The target is phosphoribosyl-ATP pyrophosphatase from Alphaproteobacteria.

Target sequence: MSDSLHRLHAAVLDARHRDPARSRTAKLFADGLPKIAKKVAEEAIELSLEALQRDREAAIRESADLIYNLTVLWAALDIAPTEVWGELDRRERLYGIAEKLPKGGGARRRRQARQPALTLAPLPR

Starting nanobody, numbered sequentially along its chain: QVQLVESGGGLVQAGGSLRLSCAASGFTDSILFMAWYRQAPGKEREWVAAINVRKGSTRYADSVKGRFTISRDNAKNTVYLQMNSLKPEDTAVYYCNVIIYSEELGLAFYWGQGTQVTVSA

Modelled complex:
Amino acid sequence: MSDSLHRLHAAVLDARHRDPARSRTAKLFADGLPKIAKKVAEEAIELSLEALQRDREAAIRESADLIYNLTVLWAALDIAPTEVWGELDRRERLYGIAEKLPKGGGARRRRQARQPALTLAPLPR
Amino acid sequence: QVQLVESGGGLVQAGGSLRLSCAASGFTDSILFMAWYRQAPGKEREWVAAINVRKGSTRYADSVKGRFTISRDNAKNTVYLQMNSLKPEDTAVYYCNVIIYSEELGLAFYWGQGTQVTVSA
């Protein structure tokens, strides 16, 4: 599992030096961090929509697209994938089965503010 | 100043058609997605359809696939929902949703006030 991610990370780092006219990855780096972050947000929304369509095959493809864009984002921030996995391992040791931070006394309160992936909070009127 | 104005709702018999419109004003080129949601009485709000503004690709909930079509008029920043073969279970308040990405603010979600669609048996 991590072999594919390691190879992807290495390929992303290598592509950083290629011709932006001939490499989408090089073009993302040339465009800069704001555009890279926007692409990650777009792919996350696409994945959520595929999940809502219950289209398993499309969700697999969009998950791969999201992971690719995440590796570009990490590289732009000088983050290696092992640092992200290290954080997951730390949480597992501290809190048990891979759950994000304990939901504590506030967890139920934040659920009323949670909405589908296409909405985060009531909009300003 | 950002505004979303839905229109086109109404009362229609089962099997009929309606076309909803959502005019978006005050937005810039940073719109990522435009979408429709609906909320039936006593139920939670559910996603119906979305369009990726950059790609033009569309997505639909299973319950409306093949009957509803989302489309967009680039010139007017307006999204449409063509609803055909309407069923009583499509009765709901329909909400327009716009998702933007701002380099200053990140993701932001905007909602319209909703338009009522009632499908009689």

Every structure and binding outcome here is computed rather than measured.

## Variant 1

Is the F33->E/R54->F/R59->M variant a stronger binder than the starting nanobody, our first reference?

Prediction: No, weaker. The binder trades an aromatic ring in CDR1 for an acid and loses two positive charges in CDR2. Neither design can be placed reliably on the target, so contacts cannot explain the result. The reference stays.

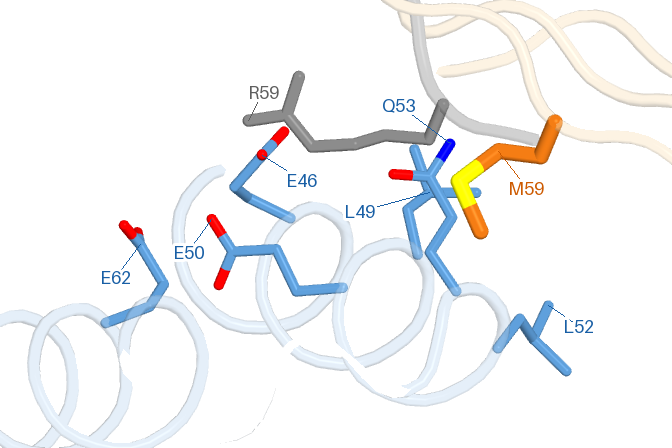
Binder replacement R59->M near target E46, L49, E50, Q53 and E62, with the old side chain gray, the new one orange and target residues blue. These views use one predicted model apiece and draw its polar contacts as dashes; a bond that most other predictions lack is treated as absent in the text.

## Variant 2

If N97->L went into the binder, would the complex with the target be more or less stable?

Prediction: About equally stable. A polar amide at the base of CDR3 gives way to a hydrophobic side chain of similar size. The binding geometry remains uncertain, and the replacement is not kept.

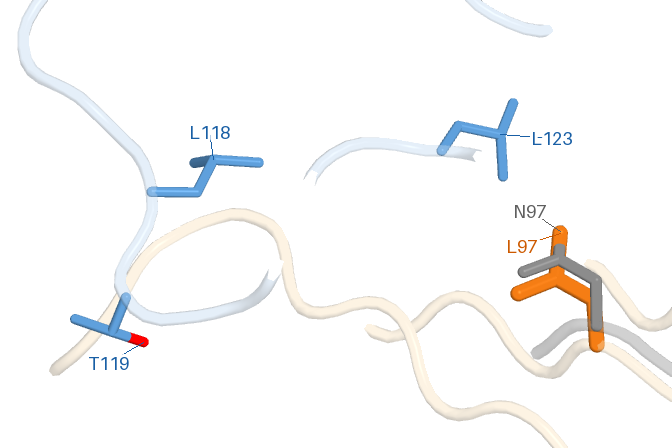
Binder replacement N97->L with target L118, T119 and L123.

## Variant 3

What does R59->E do to affinity for the target?

Prediction: Reduces it. This reverses a charge in CDR2. There is no trustworthy pose to inspect before or after, but the result suggests that the target prefers a positive side chain here to a negative one. The binder keeps R59.

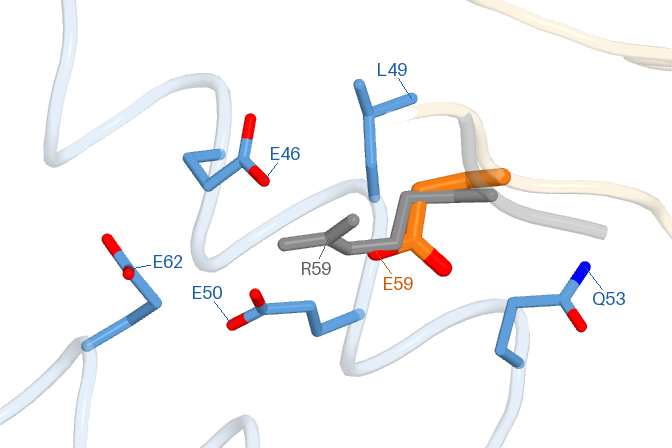
Binder replacement R59->E with target E46, L49, E50, Q53 and E62.

## Variant 4

Does the N52->D/R59->T/Y101->V variant bind more strongly than the reference?

Prediction: No, more weakly. CDR2 gains an acid and loses an arginine, while CDR3 loses an aromatic ring. The shift toward negative charge resembles variants 1 and 3, but with placement still unresolved and three changes at once, the cause is unclear. The starting nanobody remains the reference.

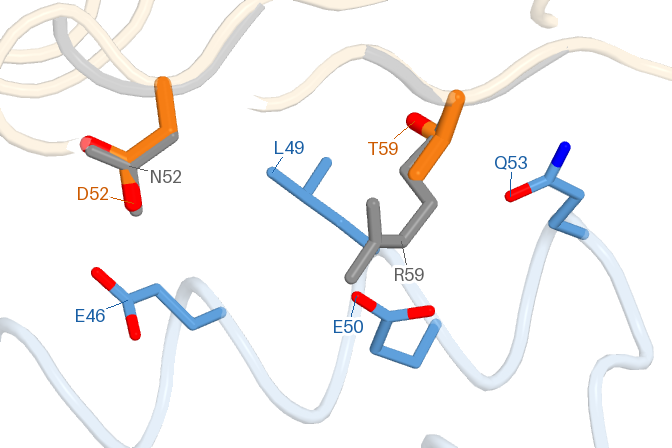
Binder replacements N52->D/R59->T with target E46, L49, E50 and Q53, the old binder overlaid on the new pose.

## Variant 5

With S57->R in the binder, is the complex more or less stable?

Prediction: More stable. The serine version has no dependable placement, whereas this one settles onto the target with R57, in CDR2, forming salt bridges to target E50 and E62. Arginine offers reach and positive charge that serine lacks, which probably helps anchor the loop against these helical glutamates. This variant becomes the reference.

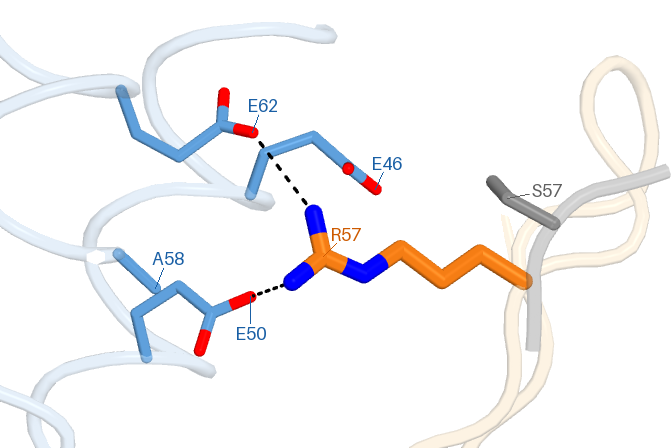
Binder replacement S57->R with target E46, E50, A58 and E62.

## Variant 6

How does F33->G affect affinity for the target?

Prediction: Reduces it sharply. In the reference, this CDR1 phenylalanine lies against target E42, I45, E46 and L49, along one face of a helix. Glycine has no side chain to cover that surface, and the binder no longer finds a convincing pose. Lost packing is the likely cause, perhaps with added loop flexibility. F33 stays.

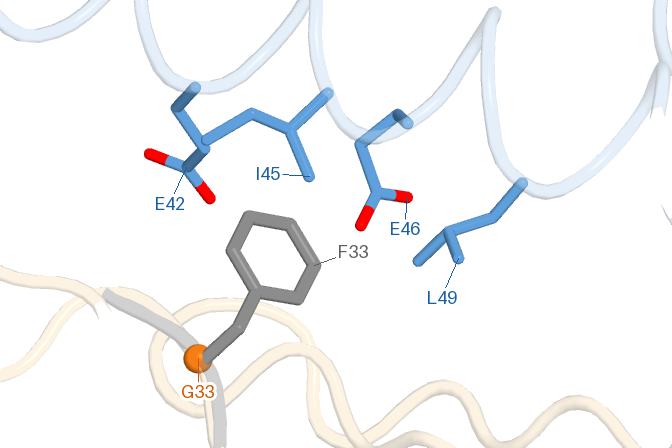
Binder replacement F33->G with target E42, I45, E46 and L49, the variant overlaid on the earlier design's pose.

## Variant 7

Is the L32->M variant a stronger binder than the reference?

Prediction: Yes, stronger. Leucine at this CDR1 position rests against target K38, and methionine extends the contact to target A41 and E42. Its longer, unbranched chain may follow the helix more closely. Binder S30 loses a hydrogen bond to target K38, and binder L107 loses its packing against target A41, but the variant still becomes the reference.

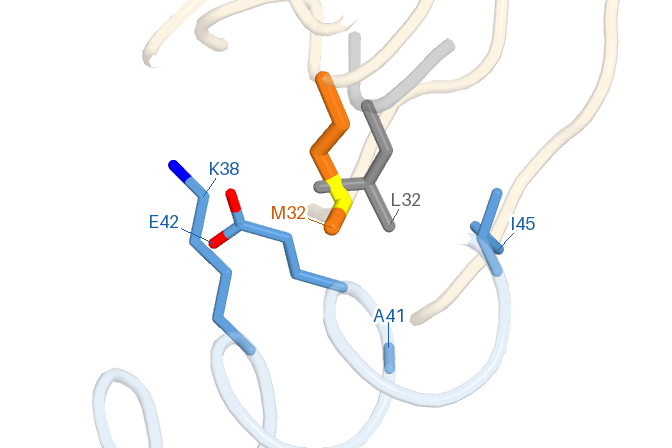
Binder replacement L32->M with target K38, A41, E42 and I45.

## Variant 8

Would K55->S/L107->F/Y110->I make the complex more or less stable?

Prediction: Less stable. In CDR2, K55 forms salt bridges with target E43 and E46, while serine makes no lasting contact. In CDR3, F107 packs against target A41, where leucine only grazes target A41 and I45. Binder position 110 has no steady contact either way.

The pose also shifts: binder R54 gains packing against target E42, and binder Y101 loses it against target A37 and A41. The missing salt bridges are a plausible cost, though no replacement is tested alone here. None is kept.

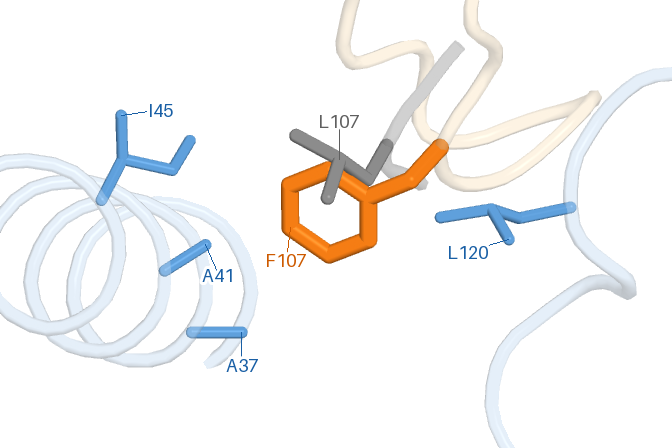
Binder replacement L107->F with target A37, A41, I45 and L120.

## Variant 9

A basic question: what does N52->G do to affinity?

Prediction: Reduces it. The CDR2 asparagine hydrogen-bonds to target E42 and E46, and with glycine the binder's placement becomes uncertain. An amide can donate hydrogen bonds to carboxylates, so N52 probably helps hold the loop against this acidic stretch. The reference is unchanged.

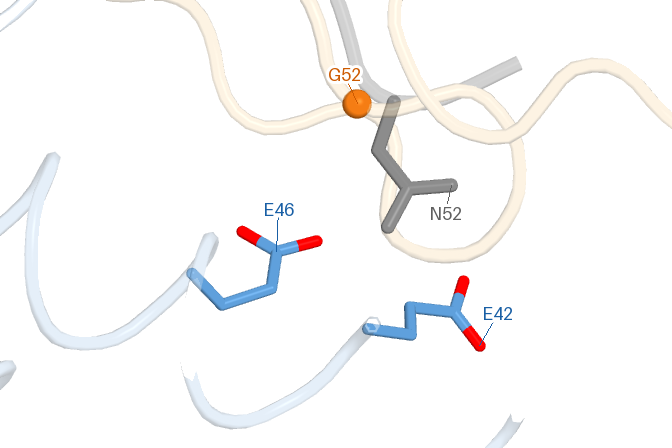
Binder replacement N52->G with target E42 and E46.

## Variant 10

Does the F109->V variant bind more tightly than the reference?

Prediction: No, about the same. The CDR3 phenylalanine leans on target L118 and L120, near the end of that chain, while valine makes no persistent contact. Elsewhere, binder R59 gains packing against target E46. Either the ring contributes little or that gain offsets its loss. The reference retains F109.

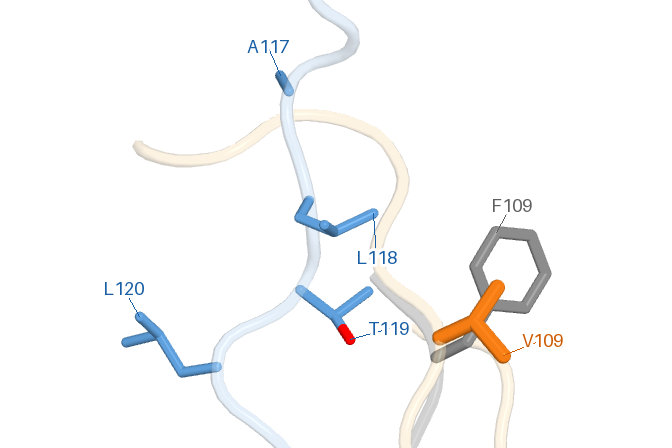
Binder replacement F109->V with target A117, L118, T119 and L120.

## Variant 11

If R54->G/Y101->W/L105->S went into the binder, would the complex be more or less stable?

Prediction: More stable. In CDR2, R54 forms a salt bridge with target E42 but also sits near the like charge of target K39. Glycine gives up both the attraction and the repulsion. In CDR3, tryptophan covers target A37, K38 and A41 as tyrosine does, with a broader ring system, and position 105 stays free of steady contact.

Binder R59 also gains packing against target E46, and binder L107 against target A41. Reduced repulsion and fuller aromatic coverage could both help, but their effects cannot be separated. All three replacements enter the reference.

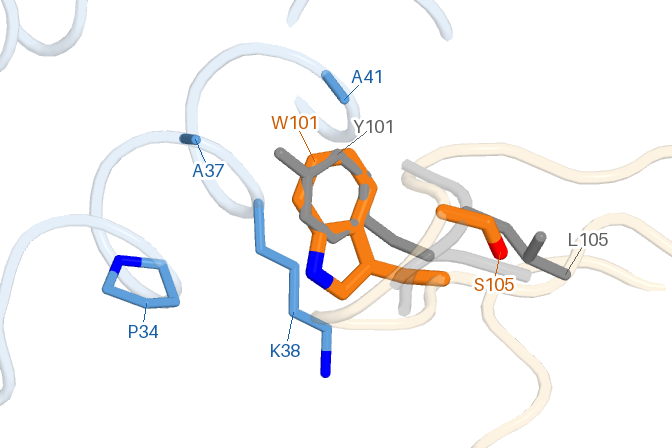
Binder replacements Y101->W/L105->S with target P34, A37, K38 and A41.

## Variant 12

What happens to affinity with K55->I?

Prediction: It falls. Although close to target K39, this CDR2 lysine forms salt bridges with target E42 and E43 in the reference. Isoleucine merely brushes target E46. Binder R57 trades its salt bridge to target E50 for one to E46, binder R59 loses packing against target E46, and binder F109 picks up target P122.

The lysine's attraction to the glutamates apparently outweighs the nearby repulsion, which also fits variant 8. K55 stays.

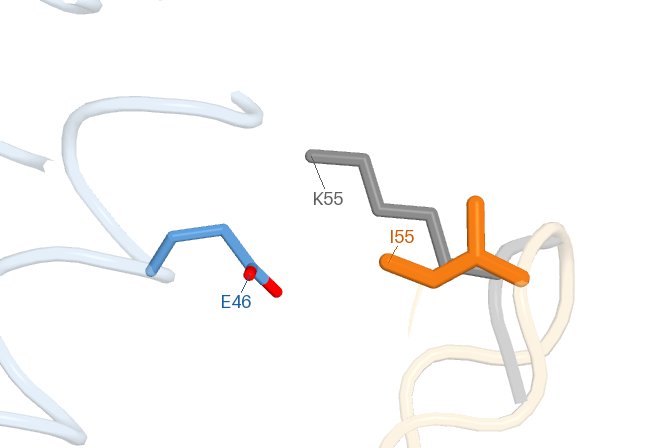
Binder replacement K55->I with target E46, the old binder overlaid on the new pose.

## Variant 13

Is the K55->Y/R59->H/W101->L variant a stronger binder than the reference?

Prediction: No, far weaker. All three original residues engage the target. Binder K55 pairs with target E42 and E43. Binder R59 forms salt bridges with target E46, E50 and E62, and its packing extends to target L49 and Q53. Binder W101 covers target A37, K38 and A41.

The variant has no reliable pose. Tyrosine and a mostly neutral histidine cannot supply the same charge, and leucine offers less surface than tryptophan, so several losses probably add up. The reference stands.

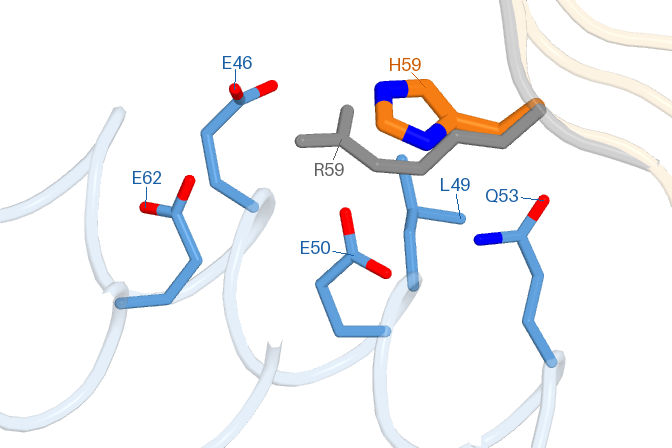
Binder replacement R59->H with target E46, L49, E50, Q53 and E62, the variant overlaid on the earlier design's pose.

## Variant 14

With I99->K/E103->D in the binder, is the complex more or less stable?

Prediction: More stable. Both positions lie in CDR3. Lysine preserves isoleucine's packing against target I45, presumably through its hydrocarbon stem. Aspartate keeps glutamate's contact with target P34 and adds packing and a salt bridge with target K35, while binder L107 loses its packing against target A41.

The shorter acid may place its charge better, and the added lysine may suit the acidic surface nearby, but neither is tested alone. Both are carried forward.

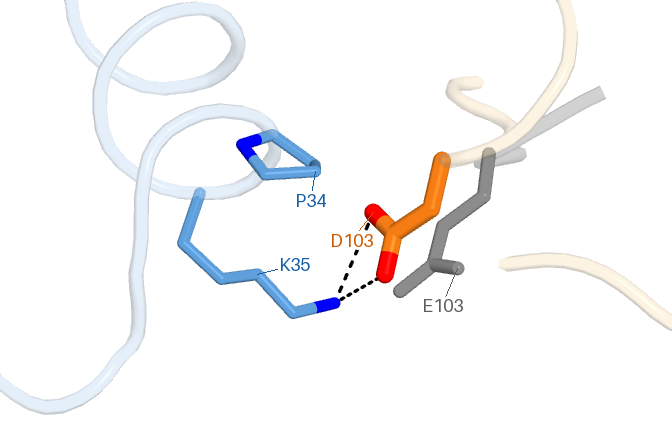
Binder replacement E103->D with target P34 and K35.

## Variant 15

What does F33->W do to affinity for the target?

Prediction: Reduces it greatly. Tryptophan in CDR1 still meets target I45, E46 and L49, but loses phenylalanine's contact with target E42. Binder K55 also loses its salt bridges to target E42, E43 and E46. The larger ring may disturb the fit of neighbouring CDR2. Together with variant 6, this suggests a site closely matched to phenylalanine, which is retained.

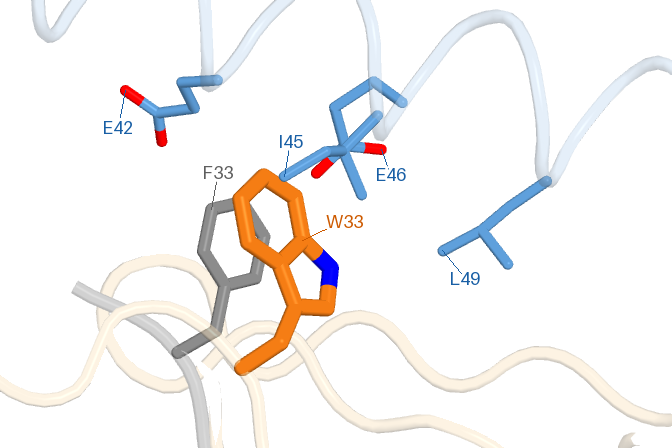
Binder replacement F33->W with target E42, I45, E46 and L49.

## The resulting design

The best design is variant 14, which carries L32->M/R54->G/S57->R/I99->K/Y101->W/E103->D/L105->S. It is predicted to bind far better than the starting nanobody, with moderate confidence in the modelled interface.

Final sequence: QVQLVESGGGLVQAGGSLRLSCAASGFTDSIMFMAWYRQAPGKEREWVAAINVGKGRTRYADSVKGRFTISRDNAKNTVYLQMNSLKPEDTAVYYCNVKIWSDESGLAFYWGQGTQVTVSA

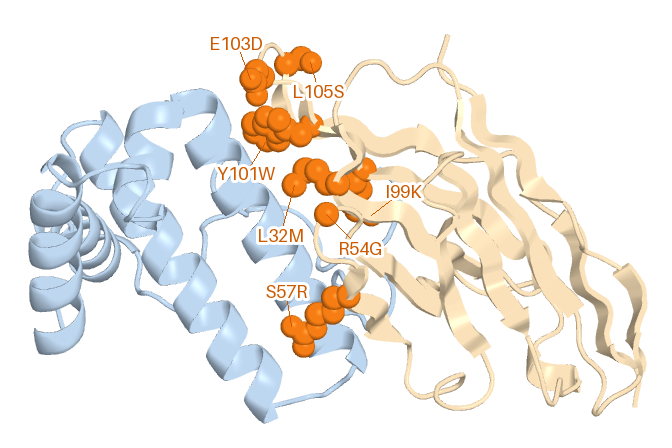
The whole final complex, with the target pale blue, the binder pale orange and side chains that differ from the start as orange spheres.

## What this target wants

The predictions favor a positively charged CDR2 facing the target's helical glutamates E42, E43, E46, E50 and E62. Binder K55, R57 and R59 supply long basic side chains, and N52 adds hydrogen bonds. A single replacement supports each choice.

Beside this charged patch, they favor well-fitted packing: phenylalanine at binder position 33 over target I45 and L49, and flexible methionine at binder position 32 against target K38 and E42. The framework also contacts the site, with binder W47 against target L49, L52 and Q53, though it is never varied.

Toward target P34 to A41, the favored design offers a large aromatic at binder position 101 and a short acid at 103, paired with target K35. These choices are less certain, as are binder G54, K99 and S105, because they arrive in combinations.

The predictions argue against removing the positive charge at binder positions 55, 57 or 59, putting an acid at 59, stripping the side chain from 52, or exchanging F33 for something as small as glycine or as bulky as tryptophan.